# Shaping a nanobody against acylphosphatase

A phenylalanine projects from a loop of acylphosphatase, just ahead of a helix bearing an arginine and two histidines. This patch, on the protein from Bacteria division CPR2, is the site addressed by a 118-residue nanobody.

Target sequence: MVKRLHLLVKGDVRGVFYRHHASKKARDLKLTGRIRNEANGDVSISVEGESDALKDFVDWAWEGSPMAEVADVDTTESEAISEFEDFQII

Starting nanobody: QVQLQESGGGLVQAGGSLRLSCAASGSVFGINLMGWYRQAPGKEREFVAAINRSDKQTYADSVKGRFTISRDNAKNTVYLQMNSLKPEDTAVYYCAVDPLLGGDSVYWGQGTQVTVSS

Computed backbone of the complex, before any changes:
């Protein structure tokens, strides 16, 4: 039931409030994890939670924040390890 | 370090207009998107509008057709023209930029109060 996803979000996704909106979406879905801007322009996300909530989060990640232009969301599943107590922007 | 200073808030009757300003100073190099968010009492801060350096704009559905965002790139200043104001627009309005670095996703101003009376 509880799973872990790693998302690599590609496109015009830095500097467009993506991390802020992702954090709000994750909290609304009761997901834990972390999100960061990568130097190459990508946004990376580690997220844990209930399988259906994770699916909704990935659907949101393809839409992004109001001015983001998401080109790709590379998703990798792994075992949940309960690493996070909340959702953090780093 | 970016500092954001909002101004232009106040008390206005429903149907009225206000114009907010936000000046960015400090390390403003590389800032592309500037925006406005608002927070009503007891609610979470919500997106209102944003504008990039090429004048591309986006708006929350609740303000489309009533609010207009604009910017003066030479002054690193963003404006929010708010027309046809409603009591539900009452909130503290925050100017925002998304930094590329660090743990915070948004630099915020101190906020300016907008109160719309019926």
């Amino acid at each position: 039931m509880v799973k872990r996803l790693h998302l690599l979000v590609k496109g015009d996704v830095r500097g467009v409030f993506y991390r802020h909106h992702a954090s709000k979406k994750a909290r609304d879905l009761k997901l834990t994890g972390r999100i960061r801007n990568e130097a190459n322009g990508d946004v990376s996300i580690s997220v844990e939670g209930e399988s259906d909530a994770l699916k909704d989060f990935v659907d949101w990640a393809w839409e992004g924040s109001p001015m983001a232009e998401v080109a790709d969301v590379d998703t990798t599943e792994s075992e949940a390890i309960s690493e996070f107590e909340d959702f953090q922007i780093i | 370090q970016v500092q954001l200073q909002e101004s232009g808030g106040g008390l206005v009757q429903a149907g009225g207009s206000l114009r907010l300003s936000c000046a960015a100073s400090g390390s403003v190099f590389g800032i592309n998107l500037m925006g406005w968010y608002r927070q009503a009492p007891g609610k979470e801060r919500e997106f209102v509008a944003a504008i990039n350096r090429s004048d591309k704009q986006t708006y929350a559905d609740s303000v489309k057709g009533r609010f207009t965002i604009s910017r003066d790139n030479a002054k690193n200043t963003v404006y929010l023209q708010m027309n046809s104001l409603k009591p539900e627009d009452t909130a503290v309005y925050y100017c925002a930029v998304d930094p590329l670095l660090g743990g915070d996703s948004v630099y915020w101003g101190q906020g300016t109060q907008v109160t719309v009376s019926s």

All structures here are computed, and every change in binding reflects a model's assessment of the interface rather than a measurement. Residues are numbered sequentially along each chain, without an antibody numbering scheme.

Initially, the nanobody's CDR3 loop lies across target F17 and R19, CDR2 meets target M67, and the framework covers target H20 and H21. Each step mutates the current lead, beginning with this design. Mutated residues always belong to the nanobody.

## Step 1. A50→S, S105→A, V106→I

A50 in CDR2 grazes target F17 and M67. In CDR3, S105 rests on target I89, and V106 on F17 and H20. The mutant is predicted to perform far worse than the current lead. I106 keeps both partners, while S50 slips from M67 and A105 only brushes I89. Such modest changes do not explain so large a drop.

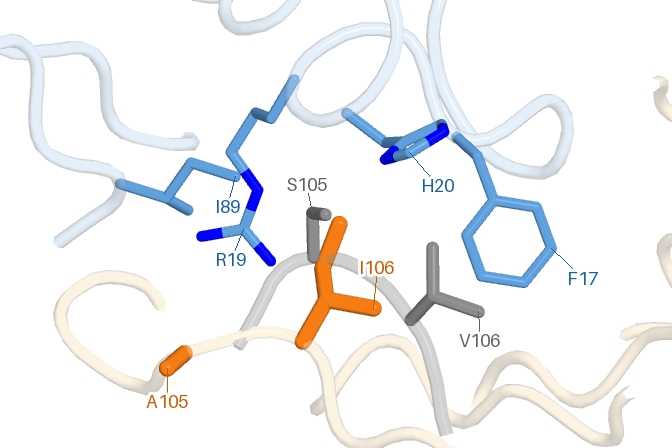
V106→I and S105→A near target F17, H20 and I89, with old side chains gray, new ones orange and target residues blue. Only one of the repeated predictions is pictured each time, with dashes for its possible hydrogen bonds; some don't hold up in repeat predictions, and the text doesn't count them.

## Step 2. T58→A, D98→E, S105→A

T58 in CDR2 lies against target P66 and M67, and S105 against I89. D98 in CDR3 hydrogen-bonds to the backbone of target V16 and F17 and forms a salt bridge with R19. Predicted affinity stays about level, so the lead stands. A58 keeps only M67 and A105 leaves I89, but E98 retains the salt bridge and bonds to the G15 and F17 backbone. The longer acid seems able to do a similar job here.

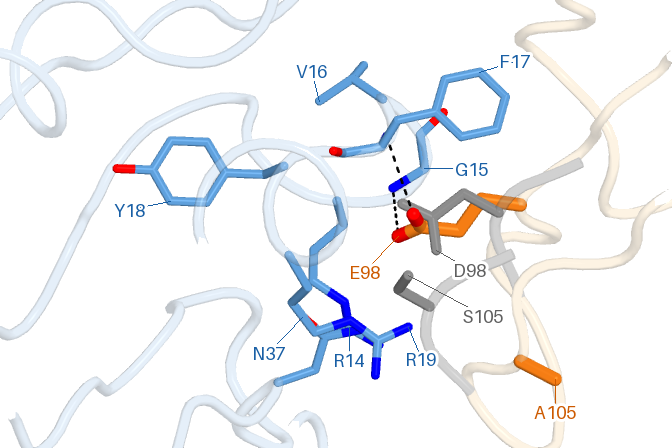
D98→E and S105→A beside target G15, V16, F17 and R19.

## Step 3. V97→L, L100→F, G102→L

Within CDR3, V97 skims target F17, L100 leans on R14 and bonds through its backbone to N37, and G102's backbone bonds to R19. These mutations greatly weaken predicted affinity. The model cannot place the variant reliably. Three larger side chains may crowd the loop, and losing glycine restricts the shapes its backbone can adopt.

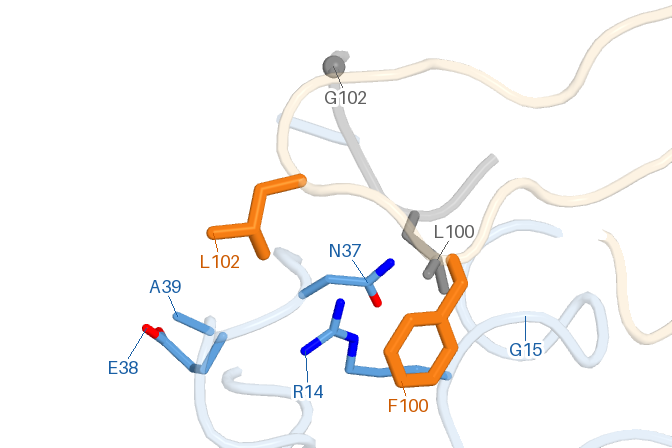
G102→L and L100→F near target R14, N37 and E38, with the variant laid onto the earlier pose.

## Step 4. D98→E, G103→F, S105→Y

D98 holds the target's loop backbone and R19, G103 in CDR3 grazes target I89 and I90, and S105 sits on I89. By prediction, this is probably a worse binder. Y105 keeps I89, but F103 makes only glancing contacts and E98 lacks the salt bridge. Since E98 keeps that bridge in step 2, the new rings may be displacing the loop.

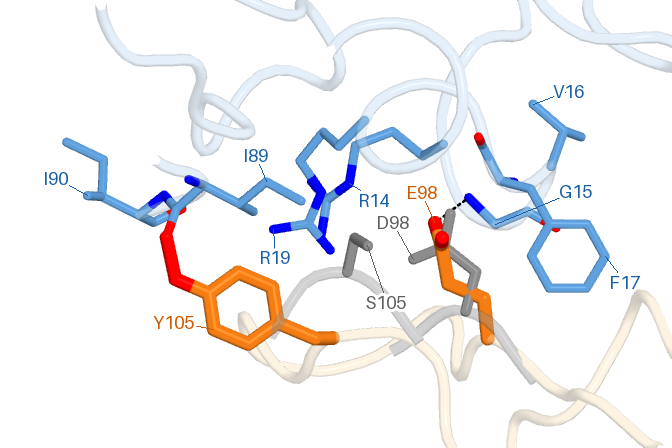
D98→E and S105→Y with target F17, R19 and I89.

## Step 5. Q57→S, L100→T, G103→I

Q57 in CDR2 brushes target M67, L100 contacts R14 and N37, and G103 scarcely reaches I89 and I90. The variant is predicted to outperform the current lead and replaces it, carrying all three mutations forward. S57 remains peripheral, T100 keeps the backbone bond to N37, and I103 now nestles against I90. That hydrophobic pairing is a plausible source of the gain, though its contribution is not isolated.

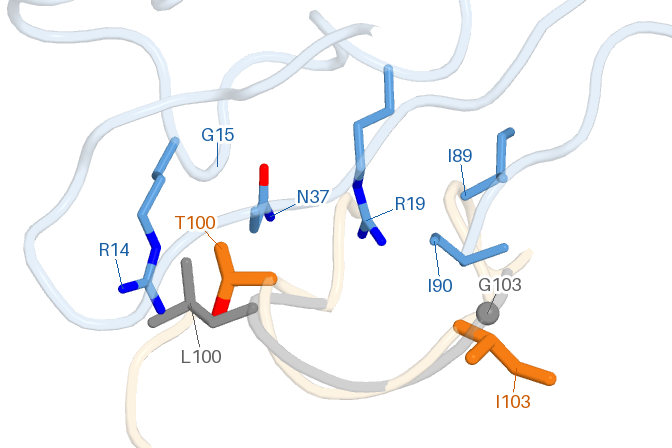
L100→T and G103→I near target R14, N37 and I90.

## Step 6. K56→I, A96→L, D98→R

K56 in CDR2 touches target M67 and pairs with E69, A96 in CDR3 sits against F17, and D98 pairs with R19. The computed effect is strongly unfavorable for binding. No trustworthy pose emerges. The mutations remove both charge pairs and would put an arginine beside target R19, where repulsion is likely.

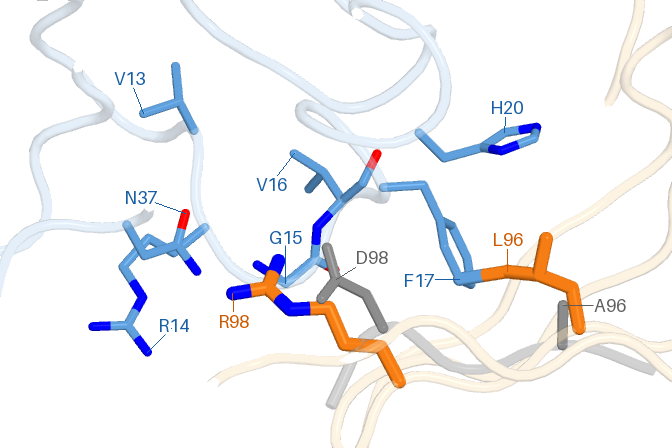
D98→R and A96→L around target G15, V16, F17 and H20.

## Step 7. T58→F, T100→Y, S105→N

T58 covers target P66 and M67, T100 bonds to N37, and S105 now fits against R19, H20 and I89. This form is expected to bind less well than the current lead. F58 retains only M67, Y100 trades the N37 bond for packing on R14, and N105 retains only I89. The larger residues appear to fit less closely.

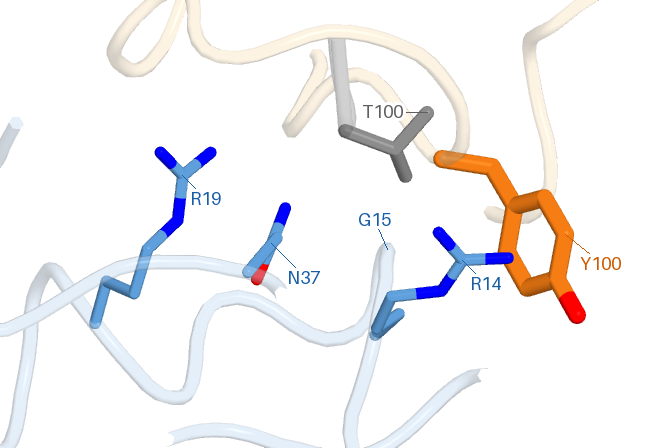
T100→Y beside target R14, R19 and N37.

## Step 8. S57→I, I103→Q, S105→K

S57 lightly touches target M67, I103 rests on I90, and S105 meets R19, H20 and I89. Predicted affinity falls sharply. I57 adds no firm contact, Q103 abandons I90, and K105 only skims R19 and I89. Lost hydrophobic packing and a positive charge near R19 could both contribute.

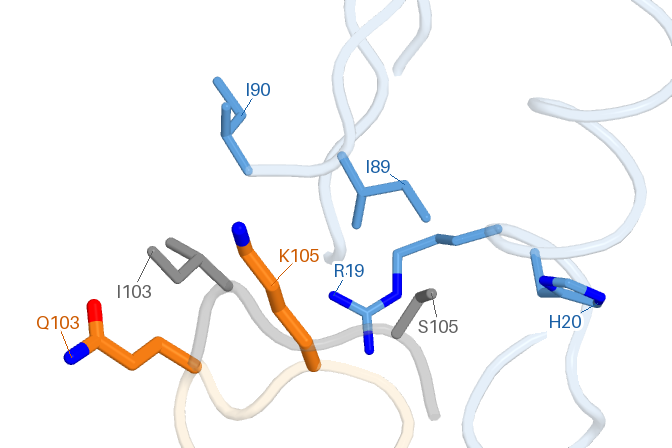
S105→K and I103→Q with target R19, H20, I89 and I90.

## Step 9. T58→E, T100→H, I103→F

T58 contacts target P66 and M67, T100 bonds to N37, and I103 lies on I90. The mutations markedly weaken modelled binding. E58 keeps its partners, but H100 loses the N37 bond, and F103 leaves I90 while its backbone bonds to R19. As in step 4, phenylalanine at 103 misses I90, suggesting that shape matters alongside hydrophobicity.

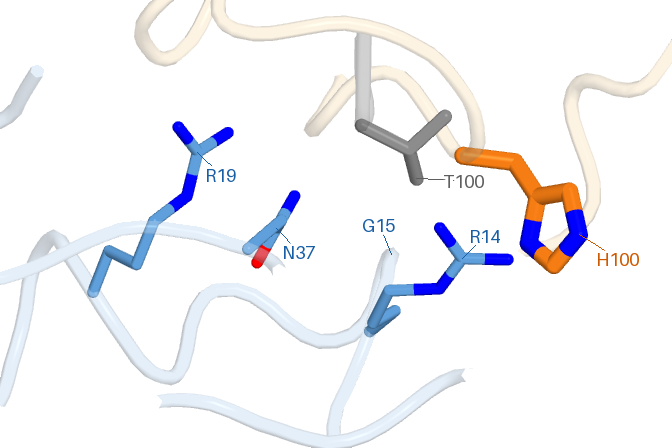
T100→H near target R14, G15 and N37.

## Step 10. L33→S, D104→E, S105→A

L33 in CDR1 spans target V16, F17 and M67. In CDR3, D104's backbone bonds to target R19, and S105 fits against R19, H20 and I89. The prediction indicates a better binder, and all three mutations enter the lead. S33 hydrogen-bonds to the G15 backbone and still touches F17, while E104 and A105 preserve their predecessors' contacts. The new bonding may help, as may T100 settling onto target R14.

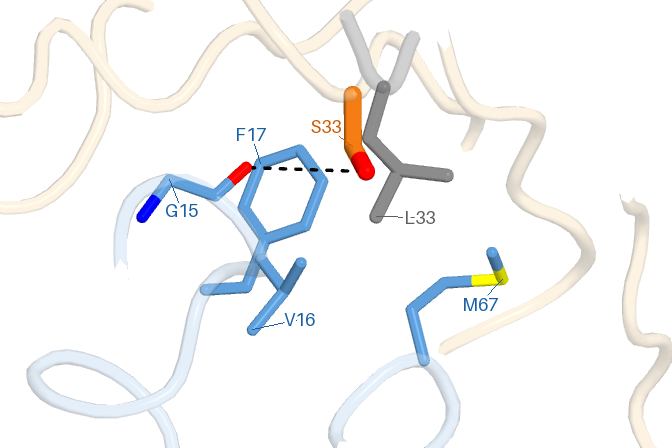
L33→S among target G15, V16, F17 and M67.

## Step 11. N52→K, D98→E, P99→G

N52 in CDR2 rests on target M67, D98 grips the loop backbone and R19, and P99 in CDR3 grazes R19. The variant is predicted to perform far below the current lead. K52 gains salt bridges to target D12 and E69, and E98 keeps its partners, yet G99 has no stable contact and T100 loses R14 and N37. Replacing rigid proline with glycine may loosen CDR3, a cost that a contact list would hide.

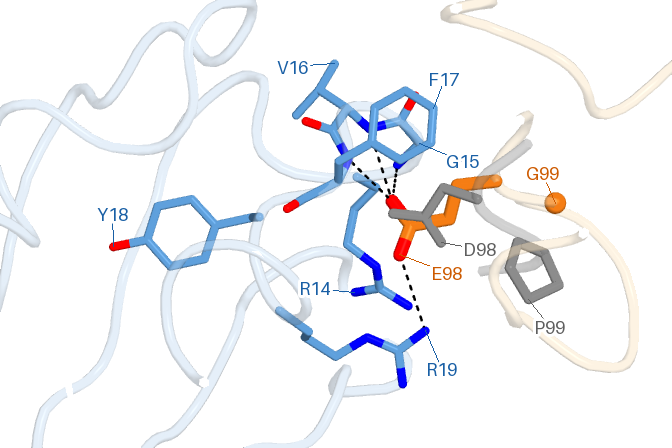
D98→E and P99→G beside target G15, V16, F17 and R19.

## Step 12. K56→Y, L101→F, V106→L

K56 now only brushes target M67 and E69, L101 in CDR3 grazes R19, and V106 contacts F17 and H20. The predicted effect on binding is unfavorable. Y56 lies on M67, F101 finds no lasting partner, and L106 keeps both contacts. Nearby, nanobody A96 loses F17 and G102 loses R19, so the added bulk may shift CDR3.

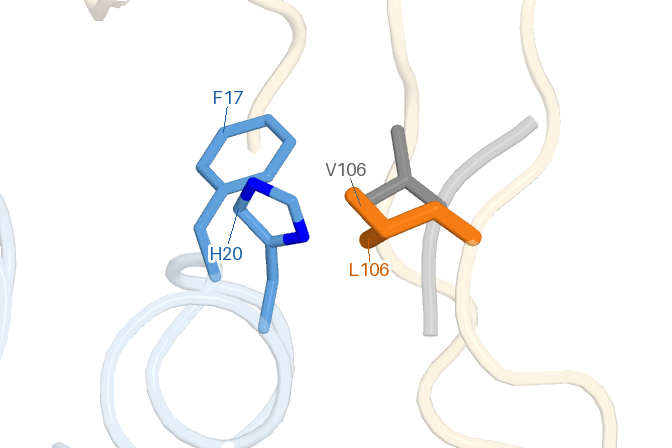
V106→L against target F17 and H20.

## Step 13. A96→S, G102→Q, I103→W

A96 touches target F17, G102 bonds to R19, and I103 rests on I90. In the model, this form binds less well than the current lead. S96 stays on F17, Q102 moves to target E38 and A39, and W103 covers R36 and I90. The loop appears to rearrange at a price, losing the G102 bond and A105's packing.

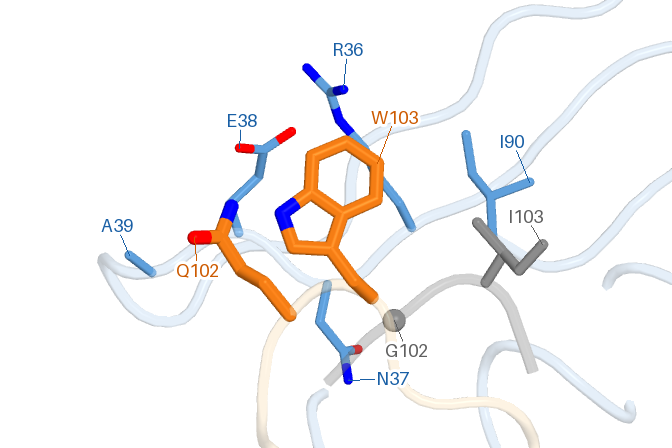
G102→Q and I103→W near target R36, E38, A39 and I90, with the old binder laid onto the new pose.

## Step 14. N32→K, N52→D, S57→R

N32 in CDR1 skims target D12 and R14 through V16, N52 lies on M67, and S57 grazes M67. Computed affinity is essentially flat, and the lead is unchanged. K32 gains a salt bridge to D12 and a bond to the R14 backbone, D52 keeps M67, and R57 has no consistent contact. Neighboring S33 loses F17 and part of its bonding to G15, perhaps offsetting the gains.

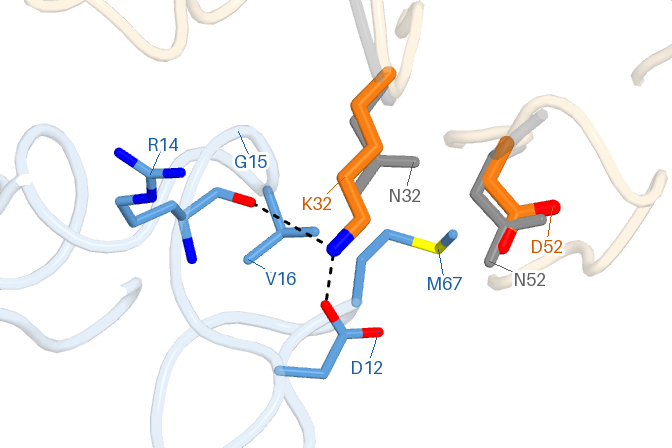
N32→K and N52→D with target D12, R14, V16 and M67.

## Step 15. S33→I, N52→K, T58→G

S33 bonds to target G15 and touches F17, N52 rests on M67, and T58 on P66 and M67. The mutations improve predicted affinity, and this variant becomes the lead. I33 packs against G15, V16, F17 and M67, while G58 nearly leaves the interface. K52 bridges target D12 and E69 and bonds to the M67 backbone. Hydrophobic coverage and complementary charge probably both help, although step 11 shows that K52 does not guarantee a gain.

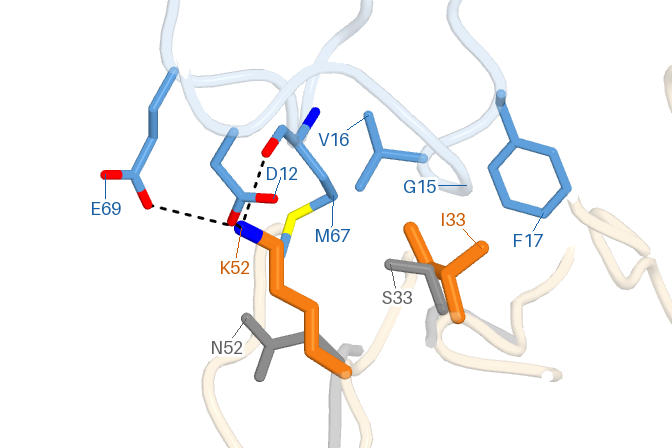
S33→I and N52→K with target D12, V16, F17, M67 and E69.

## Step 16. S57→R, D98→E, A105→I

S57 brushes target M67, D98 holds the loop backbone and R19, and A105 tucks against R19, H20 and I89. The model suggests a poorer binder. R57 stays marginal and E98 keeps the same partners, but I105 merely grazes R19. With nanobody T100, G102 and I103 also losing contacts, isoleucine may be too large for this spot.

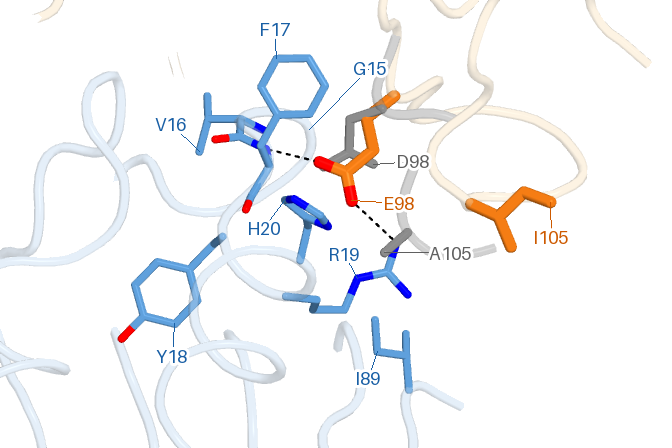
D98→E and A105→I near target F17, R19, H20 and I89.

## Step 17. D98→S, T100→M, G102→N

D98 and G102 both engage target R19, while T100 now packs on R14 and G15 and bonds through its backbone to R19 and N37. The variant is predicted to fall far short of the current lead. Its placement is too uncertain to read contacts. Serine cannot supply the salt bridge, and all three positions serve R19, so that network probably suffers.

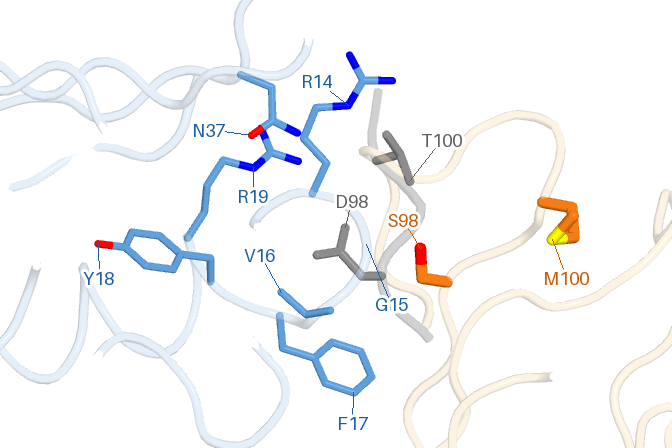
D98→S and T100→M around target R14, F17, R19 and N37.

## Step 18. S57→L, D98→V, G102→I

S57 grazes target M67, D98 bonds to the loop backbone and R19, and G102 bonds to R19. The modelled effect on binding is severely unfavorable. Again, no dependable pose is found. Valine offers neither charge nor side-chain hydrogen bonds, and isoleucine may resist the backbone shape that glycine allows.

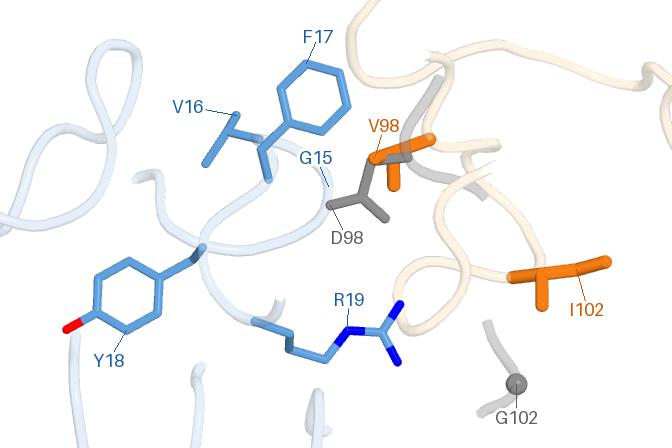
D98→V and G102→I near target V16, F17 and R19, with the variant laid onto the earlier pose.

## Step 19. A96→V, D98→E, E104→N

A96 sits on target F17, D98 engages the loop backbone and R19, and E104's backbone bonds to R19. This form is predicted to bind far less well than the current lead. V96 and E98 keep their contacts, but N104 loses its bond, and T100 lets go of target R14 and N37. Slight crowding or the lost negative charge could be responsible, though the contacts hardly account for the size of the drop.

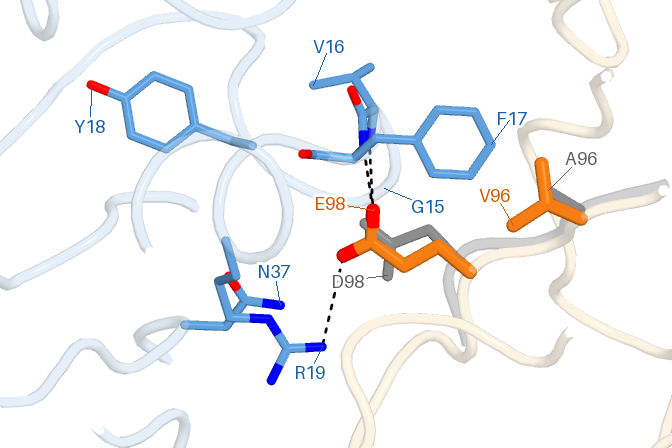
D98→E and A96→V beside target G15, V16, F17 and R19.

## What this target wants

The best design comes from step 15 and carries L33→I, N52→K, Q57→S, T58→G, L100→T, G103→I, D104→E and S105→A. It is predicted to bind far better than the starting nanobody, with a confidently modelled interface.

Final nanobody: QVQLQESGGGLVQAGGSLRLSCAASGSVFGINIMGWYRQAPGKEREFVAAIKRSDKSGYADSVKGRFTISRDNAKNTVYLQMNSLKPEDTAVYYCAVDPTLGIEAVYWGQGTQVTVSS

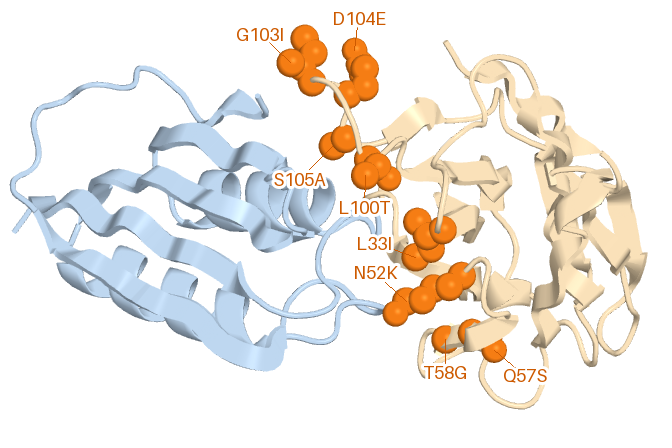
The whole final complex, with the target pale blue, the nanobody pale orange and side chains that differ from the start as orange spheres.

Because the mutations come in groups, preferences at single positions are inferences. The predictions favor surrounding target F17 with nanobody I33, Y37, A96 and V106, and keeping an acid at 98, preferably aspartate, to engage the loop backbone and R19. They also favor a CDR3 whose backbone can reach R19, with P99, T100, G102 and an acid at 104. Isoleucine at 103 suits target I90, and alanine or serine at 105 suits the space by R19, H20 and I89.

Around this core, nanobody K52 and K56 complement the target's acidic D12 and E69 patch, and position 58 can be small. The untested framework supplies E44 for target K24, F47 for P66 and W108 for H20.

The predictions argue against removing the acid at 98, replacing P99 or G102, placing rings at 100 or 103, and enlarging 96, 105 or 106. Above all, they favor side chains that leave CDR3 seated against target F17 and R19.